The target is a NUDIX hydrolase from Bacillota.

Target sequence: MSRLEEKTVNIEKIFTGKVISLQVEDVELPNGKMSKREVIKHPGAVAVLAITDDEKIVMVEQYRKALEKTIVEIPAGKLEAGEDPEVCAKRELEEETGYDCKELEWLISFYTSPGFADEIIHLYIAKGLEKKENAASPDEDEFVNLLELTLEEAEQYIKKQKIYDAKTAYAIQYLQLQKVLKK

Starting minibinder sequence: SILDEFDDYASRNPGERPSWDMSFFMLQNLLQAYDQAEARVAAGEDTPEVQRLIRRVRDLARRLYDRMR

All structures and effects described here come from computation, and none has been measured experimentally.

The first mutant, Q28T, is predicted to bind more tightly than the starting design, for which no reliable binding mode is found. T28, on helix 2 of the binder, forms hydrogen bonds to target Q173 through both its backbone and its side chain. The short, hydroxyl-bearing threonine may hold this polar contact with less loss of flexibility than glutamine would. This mutant becomes the reference, the best design so far and the one on which further changes are made.

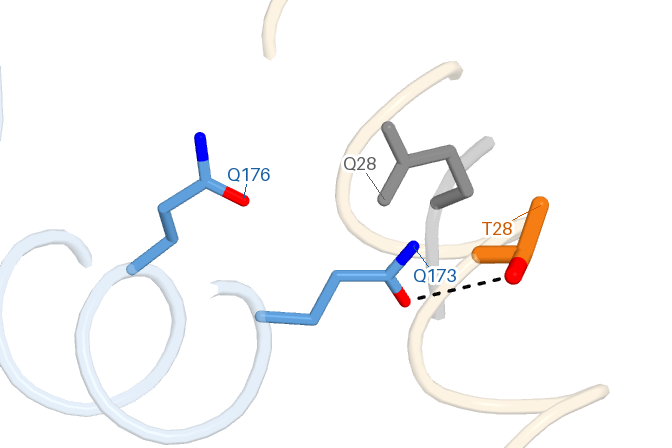
Q28T beside target Q173 and Q176, with the old side chain in gray, the new one in orange and target residues in blue. Dashes in these pictures mark polar contacts in a single prediction; the description keeps to bonds found in a majority of the models.

S23Q/T28S/R58S is expected to reduce affinity sharply. In the reference, binder S23 hydrogen-bonds to target Y170 and T28 to Q173, while R58 on helix 3 bonds to the backbone of target V180 and lies against V180 and K183. The mutant cannot be placed reliably on the target, so the loss cannot be traced to any one of these sites. The reference is retained.

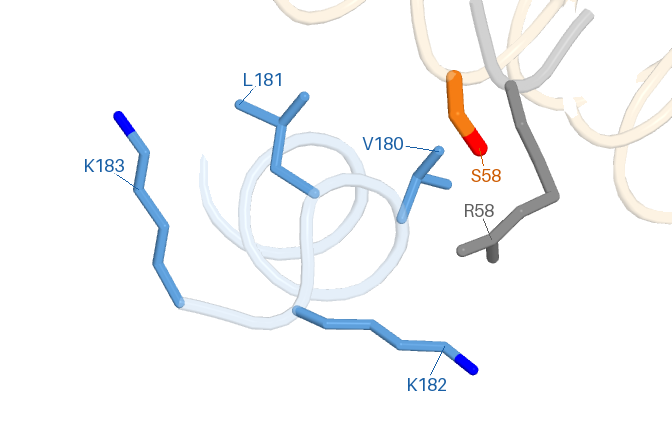
R58S with target V180, L181, K182 and K183.

R17D/F24W/Y34I is predicted to bind much more weakly, and is set aside without a well-defined complex. Before the change, binder loop residue R17 rests on target W106 and hydrogen-bonds to the L107 backbone. On helix 2, F24 fits against target A166, A169, Y170 and Q173, and Y34 meets V180. Aspartate lacks the reach and donor groups of arginine, and tryptophan may be too large for the F24 site, though neither change is tested alone.

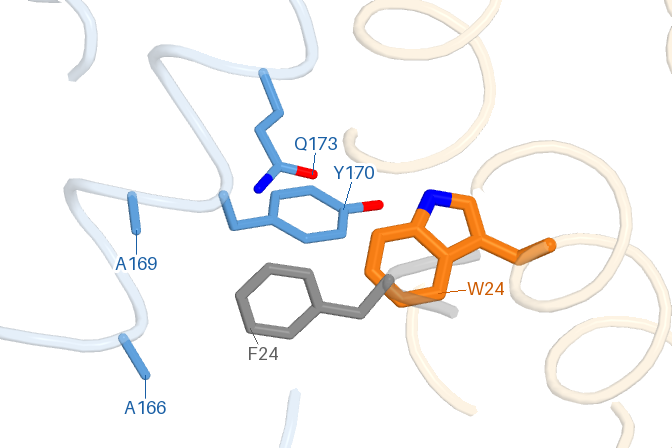
F24W superimposed on the reference pose, with target A166, A169, Y170 and Q173.

The changes T28S/A61L/Y65F are predicted to impair binding. On helix 3 of the reference, A61 only grazes target L177, V180 and L181, whereas Y65 lies against Y174, L177, Q178 and L181 and hydrogen-bonds to Q178. Phenylalanine has no hydroxyl for that bond, and leucine could crowd the target helix. Both explanations are tentative because the mutant's position is uncertain, and the changes are not kept.

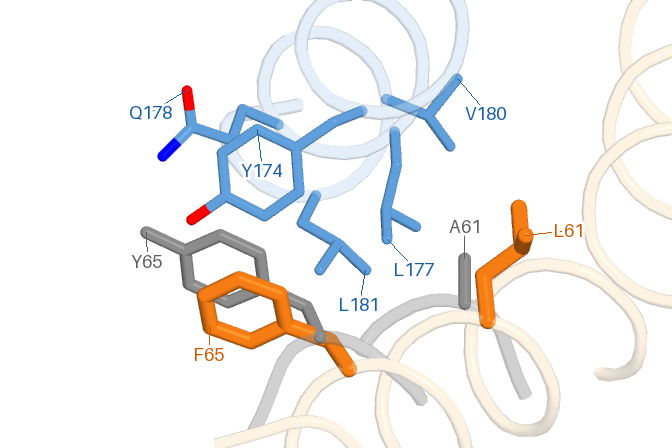
Y65F and A61L with target Y174, L177, Q178, V180 and L181.

W20A/L27M/T28Q is expected to enhance affinity and becomes the reference. All three changes lie on helix 2. M27 keeps the leucine's contacts with target Y170, Q173 and L177 and also reaches Y174. A20 still touches target I108 and F110 but gives up A166 and Y170, and Q28 rests against Q173 without hydrogen bonds. A good fit of the flexible methionine against the two tyrosines may outweigh these losses, but its contribution is not isolated.

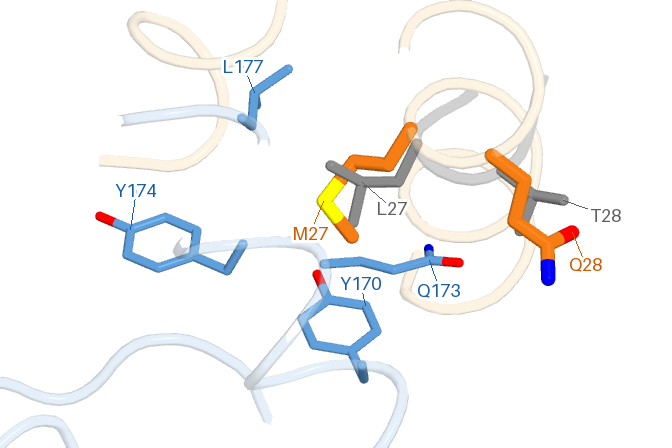
L27M and T28Q with target Y170, Q173, Y174 and L177.

For R58Q/L64M, much weaker binding is predicted, and the reference stands. Binder R58 had been hydrogen-bonded to the backbone of target V180, L181 and K183, at the end of a helix, and L64 had been in contact with target L177. No dependable complex emerges for the mutant, leaving it open whether the shorter, neutral glutamine, the longer methionine or their combination is responsible.

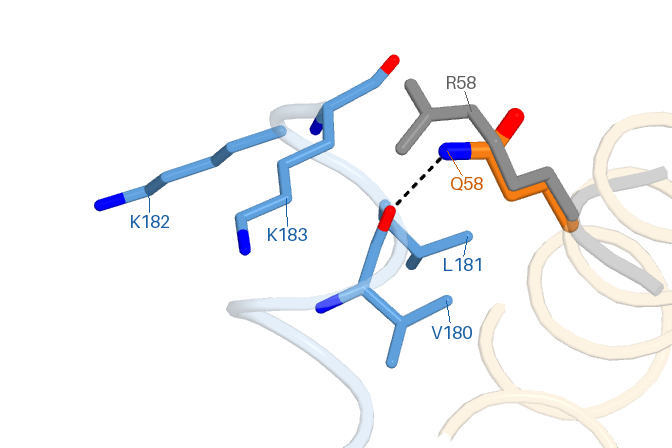
R58Q with target V180, L181, K182 and K183.

A20L/F24D/M68I is predicted to impair binding severely, and leaves the binder without a settled position. In the reference, A20 touches target I108 and F110, F24 covers A169, Y170 and Q173, and M68 on helix 3 meets Y170 and Y174. Burying a charged aspartate in place of the phenylalanine ring is a plausible cause, although the branched side chains at 20 and 68 may also fit poorly. None is carried forward.

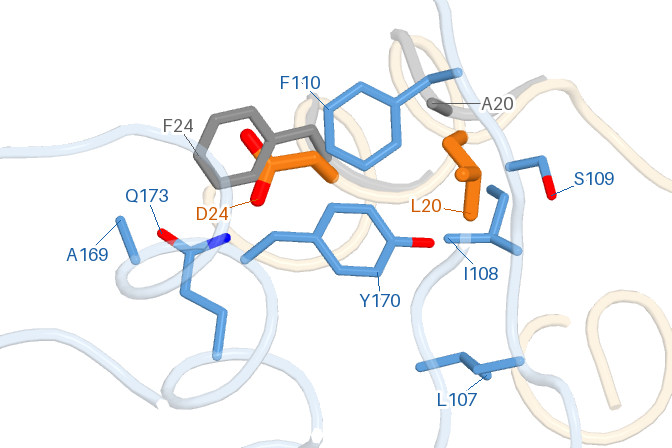
F24D and A20L superimposed on the reference pose, with target L107, I108, S109, F110, A169, Y170 and Q173.

A20W/Y34H is predicted to bind more tightly. The restored tryptophan extends from target strand residues I108 and F110 to helix residues A166 and Y170, while H34 touches target V180 as the tyrosine did. Elsewhere, binder R58 loses its contact with V180 and its bonds to the V180 and L181 backbone. The broader aromatic coverage at position 20 may more than compensate, and this mutant becomes the reference.

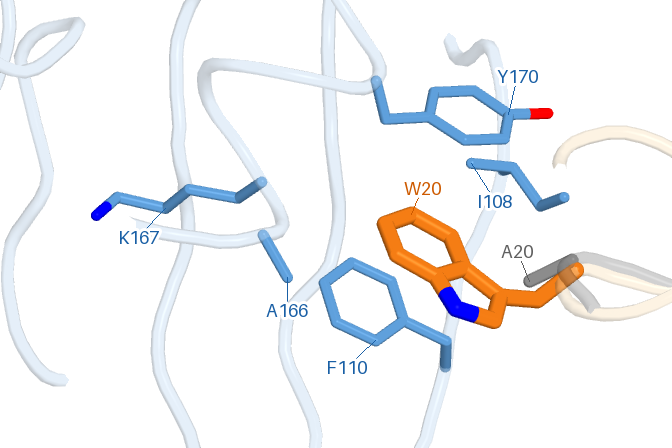
A20W with target I108, F110, A166, K167 and Y170.

The pair W20A/S23Y is expected to reduce affinity and is not adopted. A20 loses target I108 and A166, though its backbone gains a hydrogen bond to Y170. Y23 leans on target Y170 without the bond that serine made. Binder L31 and R58 gain contacts around target V180, but R17 loses its bond to L107, and M27 parts from Y170 and Y174. This pattern suggests that moving the bulk from position 20 to 23 shifts helix 2 on the target.

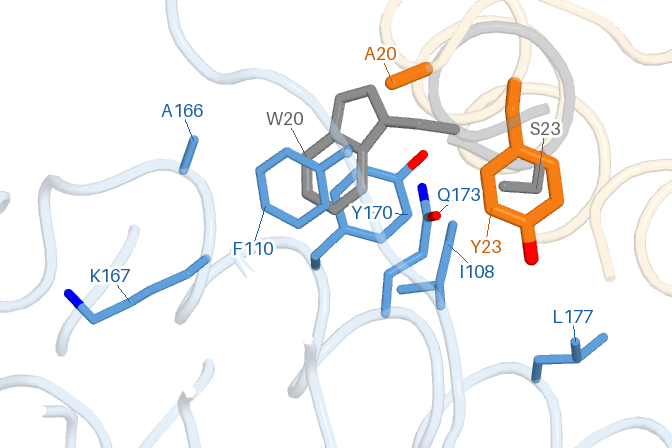
W20A and S23Y with target I108, F110, A166, K167, Y170, Q173 and L177.

S19L/W20Y/M27R is predicted to bind far more weakly, with no trustworthy placement on the target. In the reference, loop residue S19 merely brushes target I108, W20 spans the strand and helix, and M27 sits among target Y170, Q173, Y174 and L177. Arginine would bring a charge into that largely hydrophobic site, but its effect cannot be separated from those of the other two changes. The reference is unchanged.

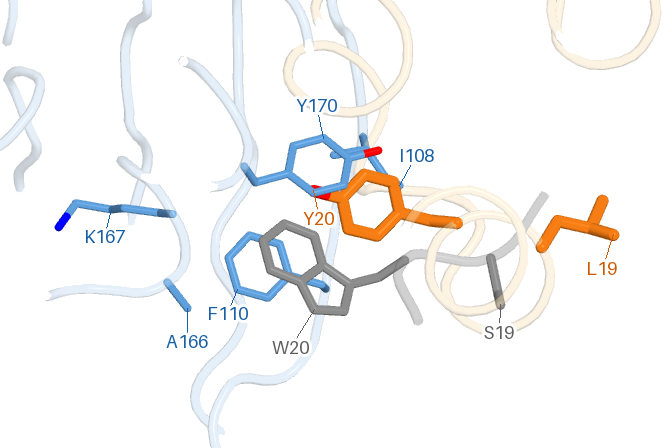
W20Y and S19L superimposed on the reference pose, with target I108, F110, A166, K167 and Y170.

W20Y/Q28S is predicted to improve binding, and both changes are carried forward. Y20 no longer reaches target A166 but still bridges I108, F110 and Y170. S28 recovers the backbone and side-chain hydrogen bonds to target Q173 seen with threonine, consistent with a small hydroxyl residue suiting this position. Tyrosine at 20 is evidently tolerated, so it is unlikely by itself to explain the preceding result.

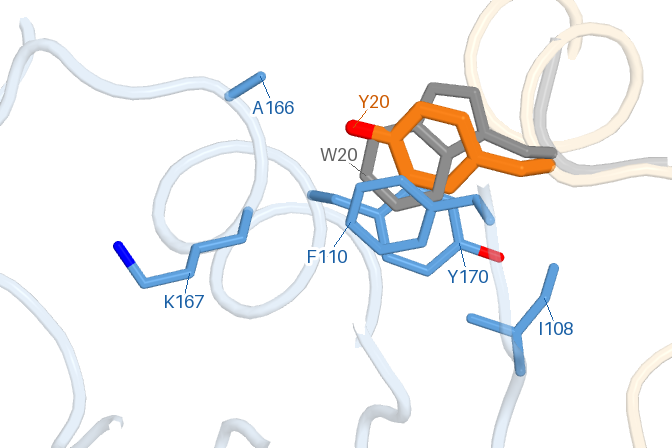
W20Y with target I108, F110, A166, K167 and Y170.

A large drop in affinity is expected for F24N/R58D/M68R, which gives no credible complex and is discarded. The changes put polar groups where binder F24 meets target A169, Y170 and Q173 and where M68 meets Y170 and Y174, probably at the cost of hydrophobic packing. Binder R58 lies near the likewise positive target K183, so aspartate might relieve some repulsion, but any such benefit is insufficient here.

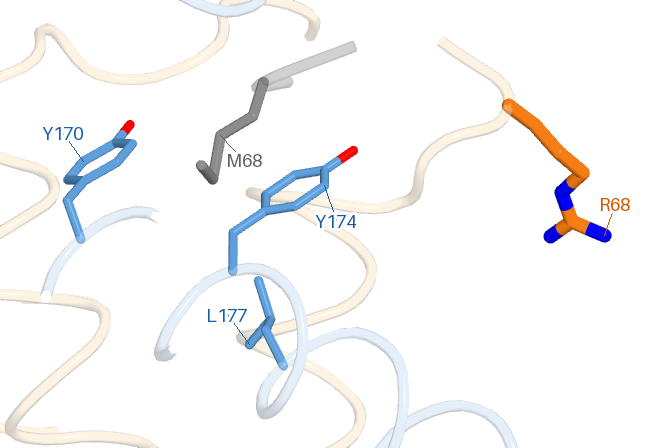
M68R superimposed on the reference pose, with target Y170, Y174 and L177.

The single change S19L is predicted to impair binding strongly and is not kept. Both serine and leucine make only glancing contact with target I108, so the contacts do not explain the result. Serine often caps the start of a helix, and S19 may help to organize the loop leading into helix 2. This change could also account for much of the loss with S19L/W20Y/M27R, which weakens the case against M27R.

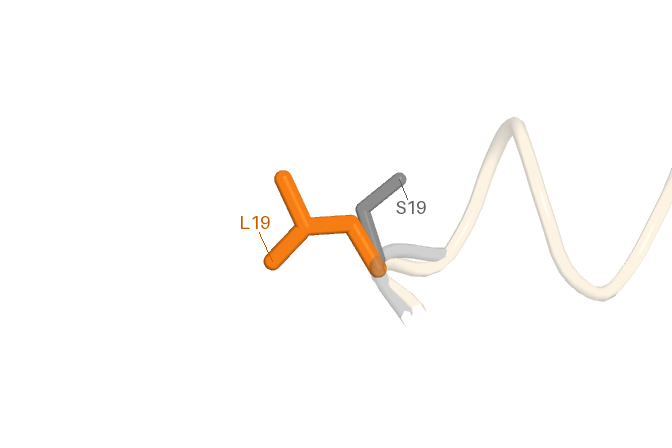
S19L, with no target residue near enough to be drawn.

A10L/S28T/H34Y is expected to enhance affinity and replaces the reference. T28 keeps a side-chain hydrogen bond to target Q173, though not the backbone one, and Y34 takes over the histidine's contact with V180. Binder R58 now rests on target V180 again and bonds to the backbone of V180 and K183. L10, on helix 1, has no persistent target contact, like the alanine before it, so any effect is presumably through the binder's own fold. The gain cannot be assigned to one change.

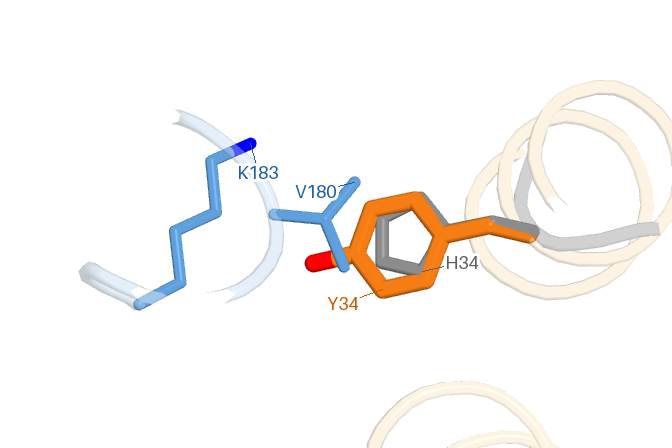
H34Y with target V180 and K183.

With S23T/Y65Q, the binder is predicted to bind much more weakly, so the reference is retained. T23 touches target Y170 but lacks the serine's hydrogen bond. Q65 preserves the bond to target Q178 and the contact with L181, yet no longer covers Y174 or L177. Binder L64 and M68 also lose target L177 and Y170, respectively, while L31 and A61 gain contacts. A bond to Q178 thus appears unable to make up for the combined loss of the aromatic ring and the serine bond.

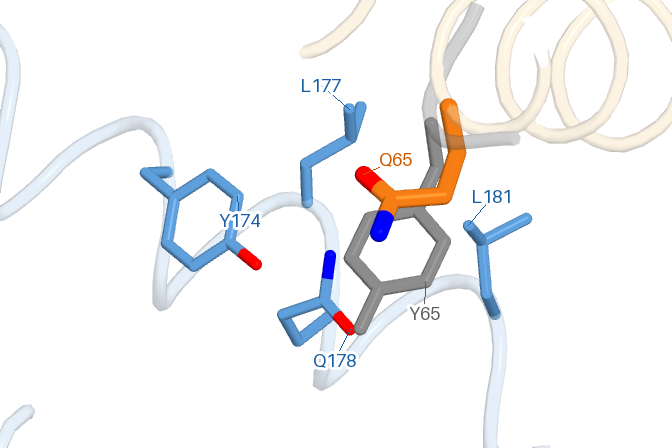
Y65Q with target Y174, L177, Q178 and L181.

L64Y/M68F is expected to reduce affinity greatly and is rejected. Y64 stays on target L177, but F68 meets L107 instead of Y170 and Y174. Binder Y65 loses its hydrogen bond to target Q178 and R58 its packing against V180, although L30 and L31 now reach L177 and A61 reaches L181. The two rigid rings may displace helix 3, creating new contacts at the expense of better-fitting ones.

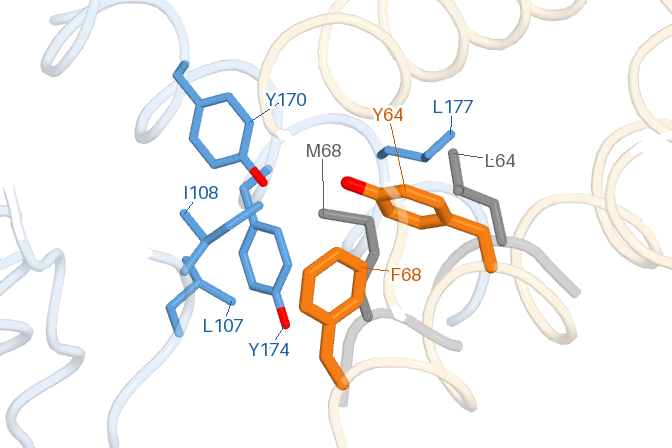
M68F and L64Y with target L107, I108, Y170, Y174 and L177.

R58E is predicted to leave binding essentially unchanged, and the reference keeps its arginine. E58 only skims target V180 and L181, giving up the arginine's packing and backbone hydrogen bonds at V180 and K183. Those interactions apparently bring little net benefit. The large losses in the mutants containing R58S, R58Q or R58D therefore more probably arise from the accompanying changes, including the seemingly mild L64M.

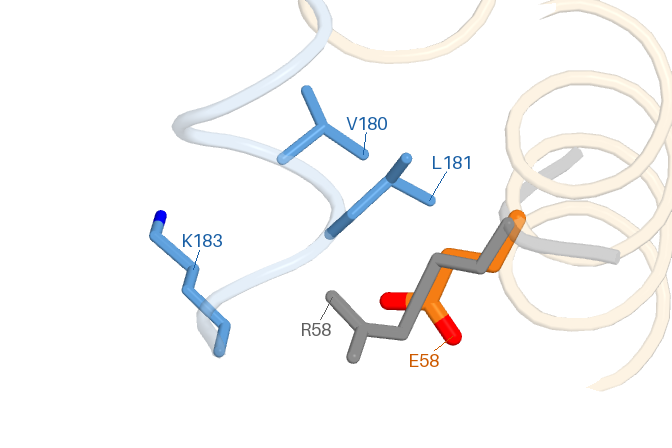
R58E with target V180, L181 and K183.

The best design overall is the reference obtained with A10L/S28T/H34Y. It differs from the start by A10L/W20Y/L27M/Q28T, has a confidently modelled interface and is predicted to bind far more tightly than the starting design.

Final sequence: SILDEFDDYLSRNPGERPSYDMSFFMMTNLLQAYDQAEARVAAGEDTPEVQRLIRRVRDLARRLYDRMR

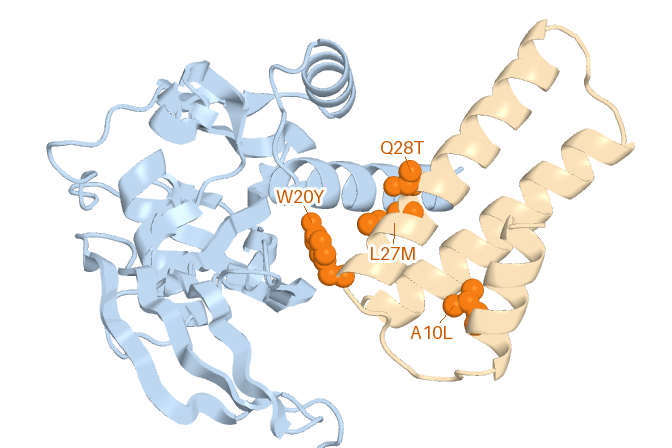
The final complex, with the target in pale blue, the binder in pale orange and side chains that differ from the start as orange spheres.

The predictions favor a binder that lays two helices over the target helix from A169 to L181 and reaches the neighboring strand at I108 and F110. On binder helix 2, they favor tyrosine or tryptophan at 20 to bridge strand and helix, phenylalanine at 24, and methionine at 27 against target Y170 and Y174. Small hydroxyl residues supply the hydrogen bonds: serine at 23 to target Y170, and threonine or serine at 28 to Q173. Positions 20 and 28 allow some latitude, since alanine and glutamine also occur there in an improved mutant.

On helix 3, the preferred residues are leucine at 64 against target L177, tyrosine at 65 for both packing and a bond to Q178, and methionine at 68 against Y170 and Y174. At the edges, binder R17 bonds to the target L107 backbone, Y34 covers V180, and R69, which is never varied, forms a salt bridge with E105. Position 58 tolerates charge reversal despite its contacts, whereas serine is strongly preferred to leucine at 19 despite having almost none. The predictions also argue against polar or charged replacements at 24 and 68, larger residues at 23, loss of the tyrosine at 65, and aromatic rings at 64 and 68 together, although these cautions rest on mutants with several changes.